The surface this antibody covers is a patch of beta strands and neighboring loops, where charged side chains lie beside aromatic and small nonpolar ones. It belongs to an ATP synthase F1 complex delta/epsilon subunit N-terminal domain-containing protein from Katanobacteria. All structures and binding effects here are model predictions, so experiments might show something different.

Target sequence: MLNTIPKDIKLFLNMQSQDRVFHKGGVETVTGLNDKGEFDILPQHANFISLVRNYIIIDKGLKTEKKFAIAKGILRTTKNRVDIFLD

Starting antibody Fv, heavy and light variable domains: VH: QVQLVQSGAEVKKPGASVKVSCKASGYDFDGYEIHWVRQAPGQGLEWMGRIDPLAGLTKYAPRLQDRVTMTRDTSTSTVYMELSSLRSEDTAVYYCARSTVPYDITGPNEFYWGQGTTVTVSS VL: DVVMTQSPLSLPVTLGQPASISCKSSQSVQLFPNFYLLNWFQQRPGQSPRRLIYKASDRDSGVPDRFSGSGSGTDFTLKISRVEAEDVGVYYCMQTLHSPATFGQGTRLEIK

Computed backbone of the complex, before any changes:
Amino acid sequence: MLNTIPKDIKLFLNMQSQDRVFHKGGVETVTGLNDKGEFDILPQHANFISLVRNYIIIDKGLKTEKKFAIAKGILRTTKNRVDIFLD
Amino acid sequence: QVQLVQSGAEVKKPGASVKVSCKASGYDFDGYEIHWVRQAPGQGLEWMGRIDPLAGLTKYAPRLQDRVTMTRDTSTSTVYMELSSLRSEDTAVYYCARSTVPYDITGPNEFYWGQGTTVTVSS
Amino acid sequence: DVVMTQSPLSLPVTLGQPASISCKSSQSVQLFPNFYLLNWFQQRPGQSPRRLIYKASDRDSGVPDRFSGSGSGTDFTLKISRVEAEDVGVYYCMQTLHSPATFGQGTRLEIK
Repeated sequence: MLNTIPKDIKLFLNMQSQDRVFHKGGVETVTGLNDKGEFDILPQHANFISLVRNYIIIDKGLKTEKKFAIAKGILRTTKNRVDIFLD
Repeated sequence: QVQLVQSGAEVKKPGASVKVSCKASGYDFDGYEIHWVRQAPGQGLEWMGRIDPLAGLTKYAPRLQDRVTMTRDTSTSTVYMELSSLRSEDTAVYYCARSTVPYDITGPNEFYWGQGTTVTVSS
Repeated sequence: DVVMTQSPLSLPVTLGQPASISCKSSQSVQLFPNFYLLNWFQQRPGQSPRRLIYKASDRDSGVPDRFSGSGSGTDFTLKISRVEAEDVGVYYCMQTLHSPATFGQGTRLEIK
């Protein structure tokens, strides 16, 4: 895709374990699962920390969707950045 | 089309090092792990380690970790495996293989092997 | 290291008949319920390996439906419903949950 919106604000996702990168780069949305259920992170979301388990979905419902099976981890957001640290 | 093309056969003496290259094409190099697997003559497959091309993170088999180094050059889409202090039992065909991160469940997982590189260690 | 034990190690089969290969791991290869990091590979004579099955039961792209995988926990099976001449080769199971990743010893499938 050569034509992108130059100022389109995306989340930057860094999802990794100690020795493996699962995803690193821009995404539209991040979806996680905690004990209260499924939740979505969109651009410019407030600061948020959560445990995550079972799965992470990138760009849910879009043609760029990716889904990862995970055991457990910690998700942290600041503005437009999402860090997920997996066991 | 996805291709992994490895460097040519090597003949080495005990104590030397070998560096095998694996050039990737036909896909987003940064999006997939590269594994190295070797096969001694008449024997089964042995996993040596893996490298994440984007971050350069590695994991090595403990049995080899003191002698193996995996690196990448993102500008040429090439991964390297170097094995030092070679012994006769390191004689094998060395394969690189591209794989998605094993936890990715988005859809069909494609898995491609290079053609293999024969390394012969003899005195 | 997780030991992957295949049986049989040698499997002569009549053309057109079914074949079954067992793979047992010394530890569970389950990430969570119904999710197993267990692969099956085929290596034809003189060729690089090719993945047949991932996640214990999912066929890789382009793999004929006569190949099927099953199992759970520590016990896994690869089945070929009707063996064809091109199925000659060595079959390996592999686990990737535990580091280091490990392969079974291989099962040599031959036409009798």

Numbering is sequential along each chain. Antibody residues are marked heavy or light, and unmarked residues are the target's. Each mutant is made from, and compared with, the best design so far, called the reference.

## Heavy position 50

Heavy R50 forms a salt bridge with target D19 and rests against R20 despite their like charges. Is heavy R50K likely to make the antibody stickier toward the target?

No, it is predicted to be less sticky, and the model cannot place the mutant reliably. Lysine keeps the charge, so arginine's reach and flat guanidinium group probably matter here.

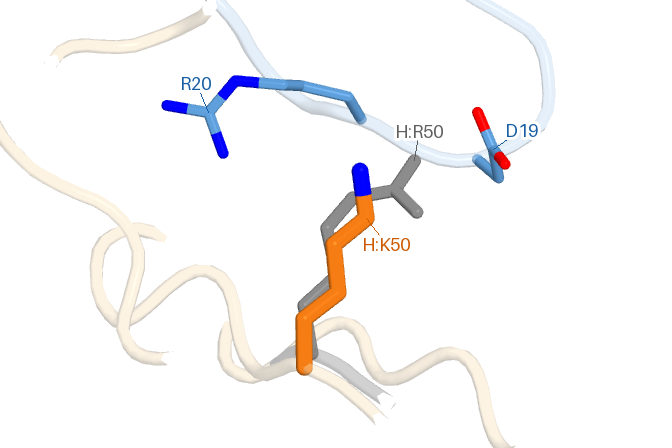
Heavy R50K, with the old side chain in gray, the new one in orange, and target D19 and R20 in blue. The close-ups each come from a single predicted structure, whose polar contacts are dashed; the text goes by what most predictions agree on, which may be fewer bonds.

## Heavy positions 101 and 104

In CDR-H3, heavy V101 touches R20 and F22, while heavy D104 pairs with K66 and lies against F68. Is binding lost with heavy V101Y/D104E?

No, predicted binding is about preserved, and the reference stays. The tyrosine touches R20 but not F22, and the glutamate keeps F68 without the K66 salt bridge. Heavy K59 also loses its bridge to D19. The contacts do not explain why this costs so little.

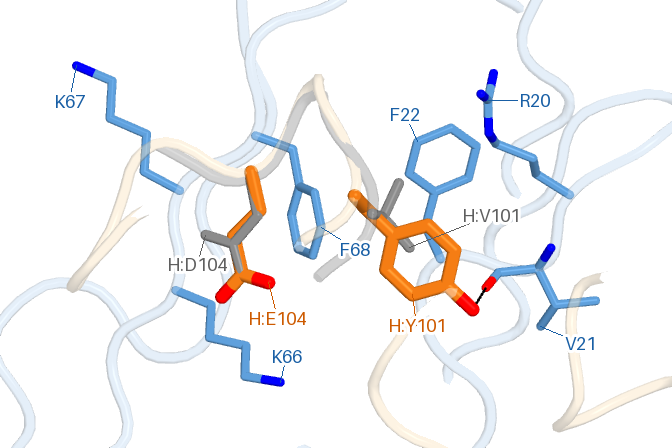
Heavy V101Y/D104E beside target R20, F22, K66 and F68.

## Heavy positions 101 and 103

Heavy V101 contacts R20 and F22, and heavy Y103 meets F22 while its backbone hydrogen-bonds to that of A69. Does heavy V101A/Y103F bind less or more avidly than the reference?

About equally avidly, by prediction, so neither mutation is kept. The alanine only grazes F68, while the phenylalanine keeps the backbone bond and contacts F22 and A69. Heavy P102 now reaches F22, perhaps offsetting losses that include the K66 salt bridge.

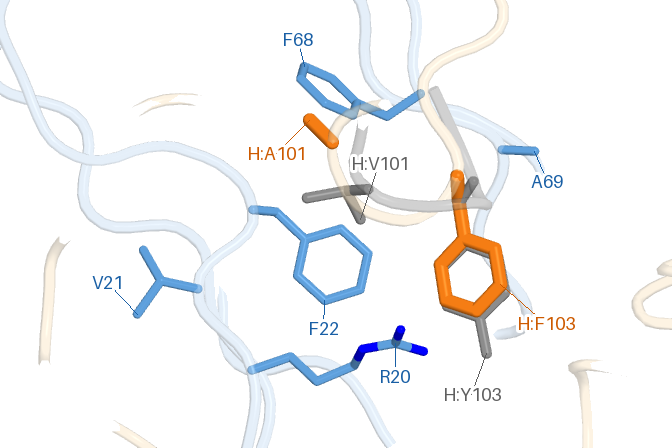
Heavy V101A/Y103F with target R20, F22, F68 and A69.

## Heavy position 101

Heavy V101F puts an aromatic ring where valine meets R20 and F22. Is it an improvement over the reference?

Yes, it is a predicted improvement and becomes the reference. The ring lies against V21 and F22. Its larger nonpolar surface probably suits this patch well enough to outweigh the loss of heavy K59's contacts with D19.

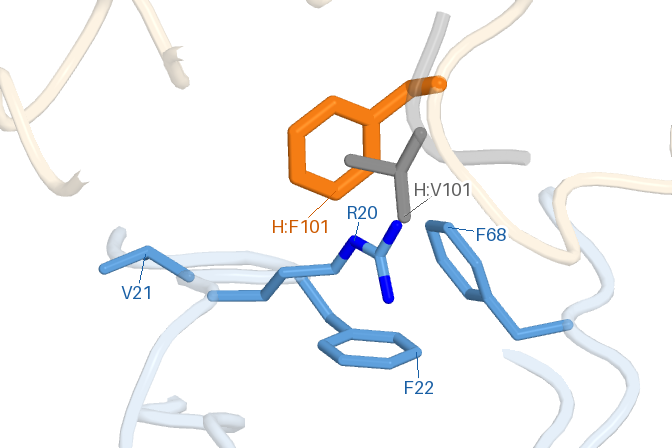
Heavy V101F among target R20, V21, F22 and F68.

## Heavy 103 and light 31

Heavy Y103 touches F22 and A69, and light L31 in CDR-L1 covers A69, I70 and A71. Which way, if any, does binding move with heavy Y103W/light L31D?

Sharply downward in the model, with no dependable placement, so the reference stands. A charge on that nonpolar stretch could be costly, as could the bulkier tryptophan, but their effects cannot be separated.

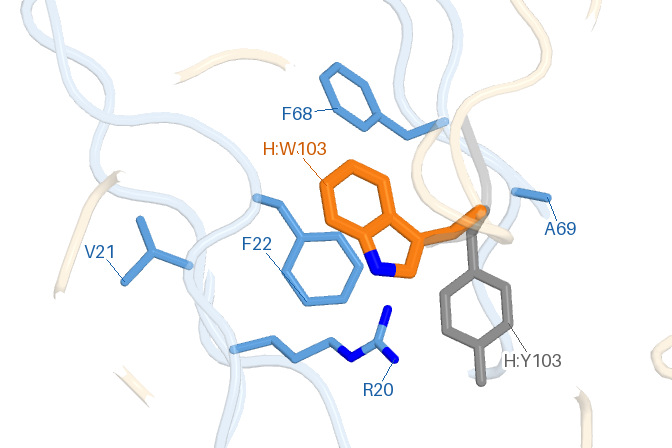
Heavy Y103W near target R20, F22, F68 and A69.

## Heavy positions 52 and 104

Heavy D52 in CDR-H2 brushes R20 and V21, and heavy D104 engages K66 and F68. Does heavy D52W/D104W weaken or strengthen the antibody's grip?

It greatly weakens the predicted grip, and the bound arrangement is uncertain. Large rings in place of small acids may crowd the interface, and tryptophan cannot form a salt bridge with K66.

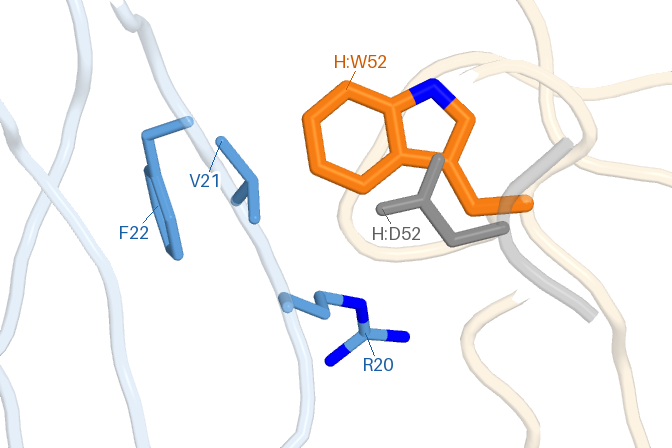
Heavy D52W, laid onto the reference pose, with target R20, V21 and F22.

## Heavy positions 50 and 106

Heavy R50 pairs with D19, while heavy T106 touches K66 and hydrogen-bonds to the K67 backbone. Is heavy R50Y/T106Y likely to make the antibody stickier?

No, it is expected to be far less sticky, and no trustworthy structure emerges. Losing the charge partner of D19, forcing a ring against the target strand, or both could be responsible.

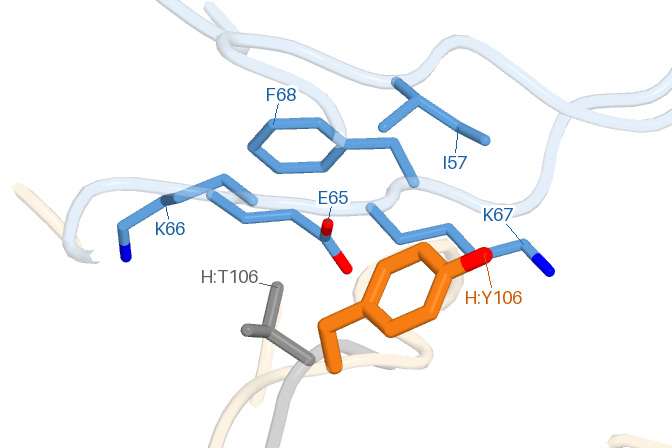
Heavy T106Y, laid onto the reference pose, near target E65, K66, K67 and F68.

## Heavy positions 33 and 103

Heavy E33 in CDR-H1 forms a salt bridge with R20, and heavy Y103 sits against F22 and A69. Is binding lost with heavy E33R/Y103D?

Yes, computed binding declines steeply, and the new contacts cannot be read with confidence. Plausibly the arginine repels R20, while the aspartate removes aromatic cover from F22.

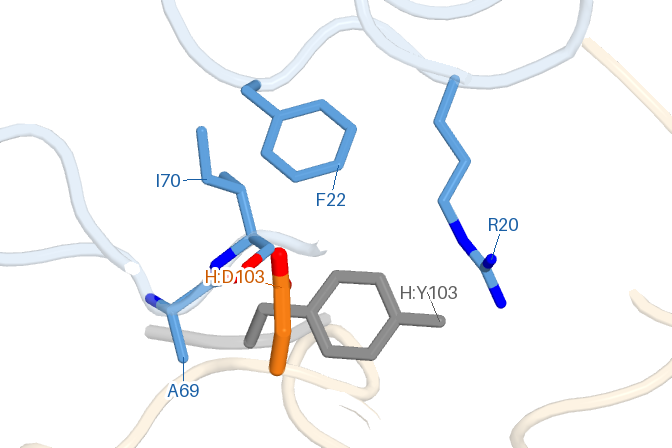
Heavy Y103D, overlaid on the reference pose, with target R20, F22, A69 and I70.

## The ring at heavy 101

Heavy F101Y adds a hydroxyl to the ring that lies against V21 and F22. Does this mutant bind less or more avidly?

About equally avidly in the model, so phenylalanine stays. The tyrosine only skims V21, but heavy A55 gains contact with that residue, which may compensate.

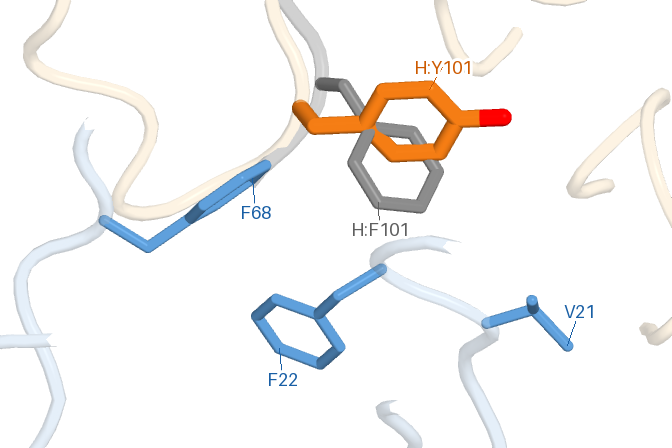
Heavy F101Y beside target V21, F22 and F68.

## Heavy positions 33 and 106

Heavy E33 pairs with R20, and heavy T106 holds K66 and the K67 backbone. Is heavy E33R/T106A an improvement over the reference?

No, it is predicted to be a large step backward, with no settled binding position. Both mutants carrying heavy E33R fare badly, consistent with repulsion from R20, though neither isolates it. Alanine also lacks threonine's hydrogen-bonding hydroxyl.

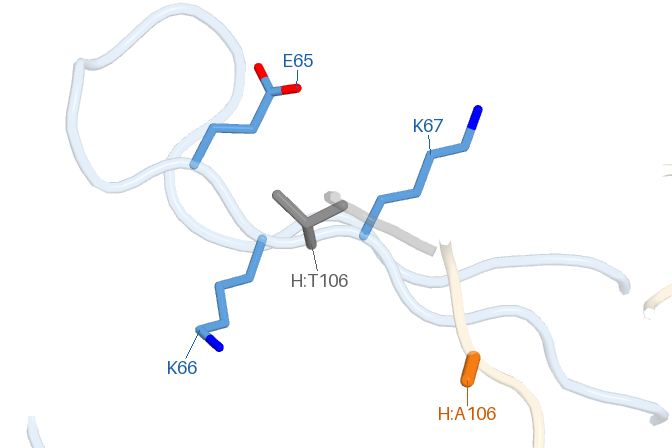
Heavy T106A, overlaid on the reference pose, with target E65, K66 and K67.

## Heavy positions 55 and 103

Heavy A55 in CDR-H2 just reaches V21, while heavy Y103 contacts F22 and A69. In which direction, if any, does heavy A55D/Y103E shift binding?

Downward: predicted binding deteriorates, and the complex is not modelled reliably. Both mutations bring acids toward nonpolar side chains, which probably offer little in return for the water a charge must shed.

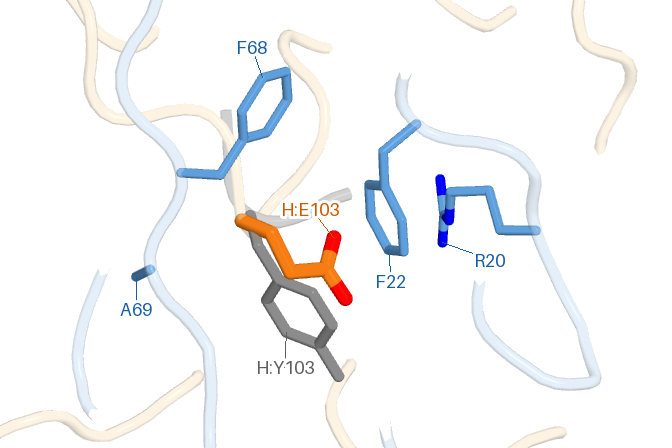
Heavy Y103E near target R20, F22, F68 and A69.

## Heavy 33 and light 35

Heavy E33 bridges to R20, and light F35 in CDR-L1 leans on A69. Does heavy E33W/light F35R weaken or strengthen the grip?

It weakens the computed grip severely and leaves the antibody's placement in doubt. The pair removes a salt-bridge partner and makes a nonpolar contact residue charged, and either change might explain the drop.

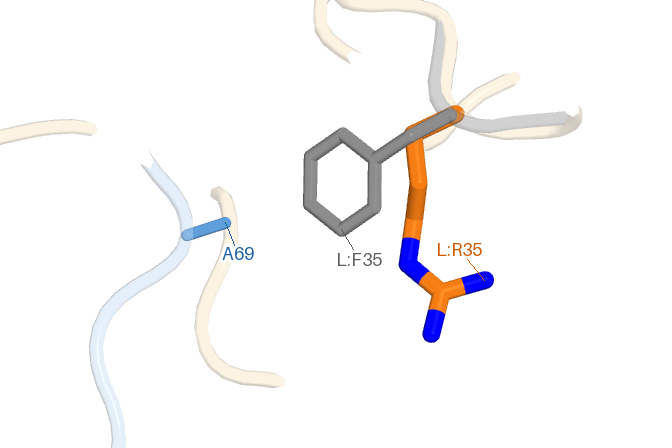
Light F35R, laid onto the reference pose, beside target A69.

## Heavy 104 and light 96

Heavy D104 pairs with K66 and touches F68, whereas light T96 in CDR-L3 has no consistent target contact. Is heavy D104M/light T96E likely to make the antibody stickier?

Yes, it is predicted to be stickier and becomes the reference. The methionine lies along K66 and F68 without a salt bridge, and the glutamate lightly touches R20. Heavy K59 regains its bridge to D19, while light F32 loses contact with N54. Attraction between the new acid and R20 may help, but this mutant alone cannot assign the credit.

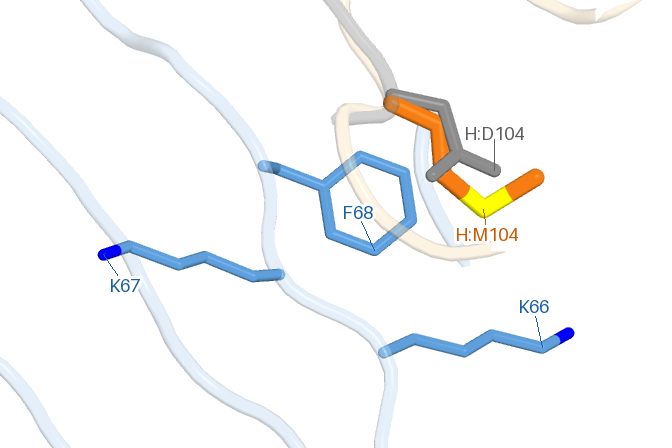
Heavy D104M with target K66, K67 and F68.

## Heavy 101 alongside heavy M104

In this reference, heavy F101 contacts R20, F22 and F68. Is binding lost with heavy F101Y here?

Yes, modelled binding declines, and phenylalanine is retained. The tyrosine keeps R20 and F22 but loses F68, and heavy T106 comes away from K66. The hydroxyl may keep the ring from settling against both target phenylalanines.

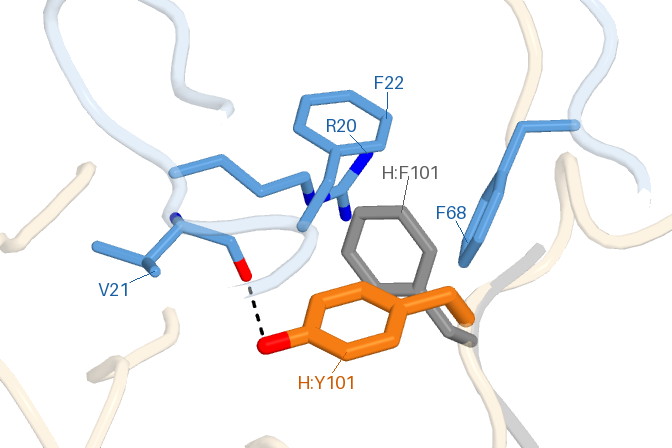
Heavy F101Y among target R20, V21, F22 and F68.

## Heavy position 104

Heavy M104 rests on K66 and F68. Does heavy M104D, which restores the starting residue, bind less or more avidly than the reference?

Far more avidly, by prediction, and it becomes the reference. The aspartate recovers the K66 salt bridge and still touches F68. Heavy Y103 gains R20 and light F32 gains N54 and I70, although some other contacts with R20 and K67 lapse. Charge pairing with K66 probably suits this position better than nonpolar contact alone.

This mutant differs from the earlier heavy V101F reference only by light T96E, so its predicted advantage over that design belongs to the glutamate.

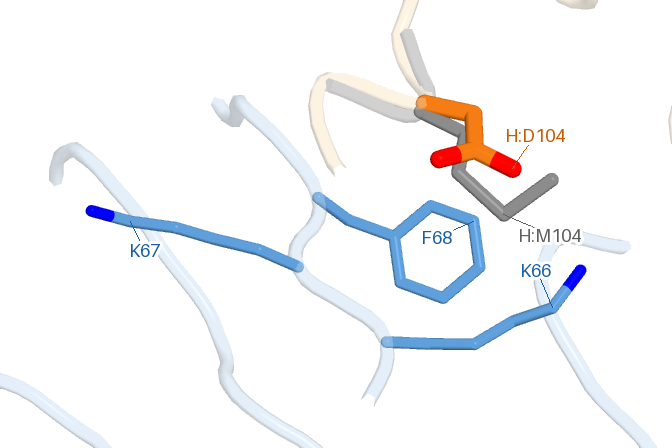
Heavy M104D with target K66, K67 and F68.

## Heavy 101 alongside heavy D104 and light E96

Heavy F101 still meets R20, F22 and F68. Is heavy F101Y an improvement over this reference?

No, it is a large predicted step backward. The tyrosine hydrogen-bonds to the V21 backbone but gives up the ring's former contacts, and heavy Y103 loses R20. That bond, even with new contacts from heavy E33 and heavy L57, apparently cannot replace the lost packing. The mutation's cost seems to depend on context, since it is neutral where the phenylalanine meets only V21 and F22.

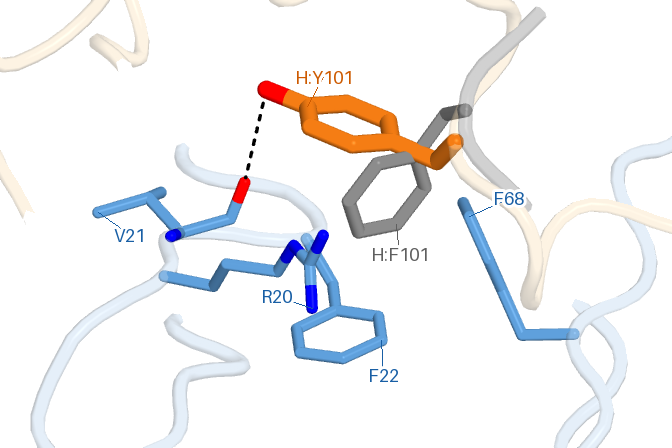
Heavy F101Y beside target R20, V21, F22 and F68.

## Heavy positions 102 and 105

Heavy P102 grazes R20, while heavy I105 lies along K67, F68 and A69 and shares a backbone hydrogen bond with K67. Which way, if any, does binding move with heavy P102V/I105V?

Downward in the prediction, so the reference stays. Both valines keep the old contacts, and only heavy L57's contact with V21 disappears, which explains little. Losing proline's rigidity or some of isoleucine's bulk may loosen the fit.

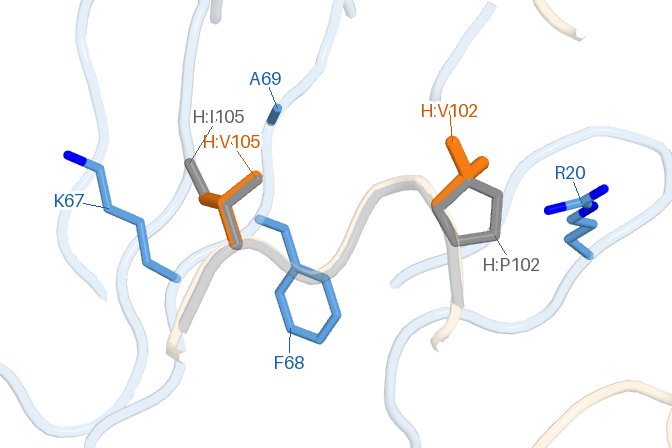
Heavy P102V/I105V near target R20, K67, F68 and A69.

## Which design ranks highest?

It is the starting antibody with heavy V101F/light T96E. It is predicted to bind far better than the start, and its interface is modelled with confidence.

Final sequence: VH: QVQLVQSGAEVKKPGASVKVSCKASGYDFDGYEIHWVRQAPGQGLEWMGRIDPLAGLTKYAPRLQDRVTMTRDTSTSTVYMELSSLRSEDTAVYYCARSTFPYDITGPNEFYWGQGTTVTVSS VL: DVVMTQSPLSLPVTLGQPASISCKSSQSVQLFPNFYLLNWFQQRPGQSPRRLIYKASDRDSGVPDRFSGSGSGTDFTLKISRVEAEDVGVYYCMQELHSPATFGQGTRLEIK

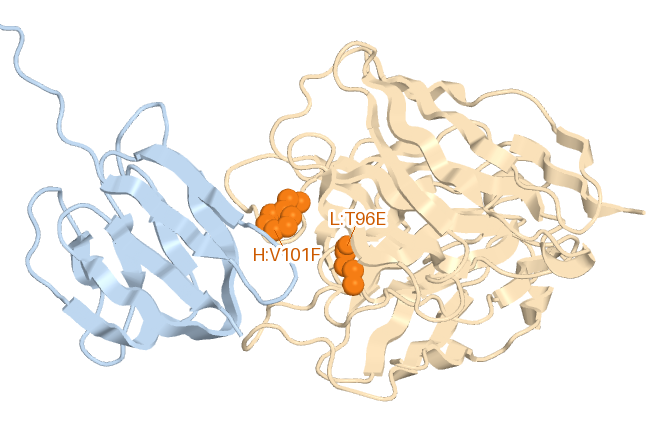
The whole final complex, with the target in pale blue, the antibody in pale orange, and the side chains of heavy V101F/light T96E as orange spheres.

## What does this target want from a binder?

The predictions favor a CDR-H3 that runs along the target strand from K66 to A69, with heavy Y103, I105 and T106 hydrogen-bonding to its backbone. They prefer phenylalanine at heavy 101, against R20, F22 and F68, and a tyrosine or perhaps phenylalanine at heavy 103. Nonpolar light L31, F32 and F35 cover the area around A69, and heavy L57 covers V21.

Around this core they favor matched charges: glutamate at heavy 33 for R20, arginine at heavy 50 for D19, and aspartate at heavy 104 for K66. Glutamate at light 96 helps despite little direct contact, possibly through attraction to R20.

The single mutations argue against lysine at heavy 50, methionine at heavy 104 and tyrosine in place of heavy F101. Less certainly, because they appear only in pairs, the predictions also disfavor acids or tryptophan at heavy 103, charges at light 31 and 35, arginine at heavy 33, valines at heavy 102 and 105, and bulky rings in place of the polar residues at the interface.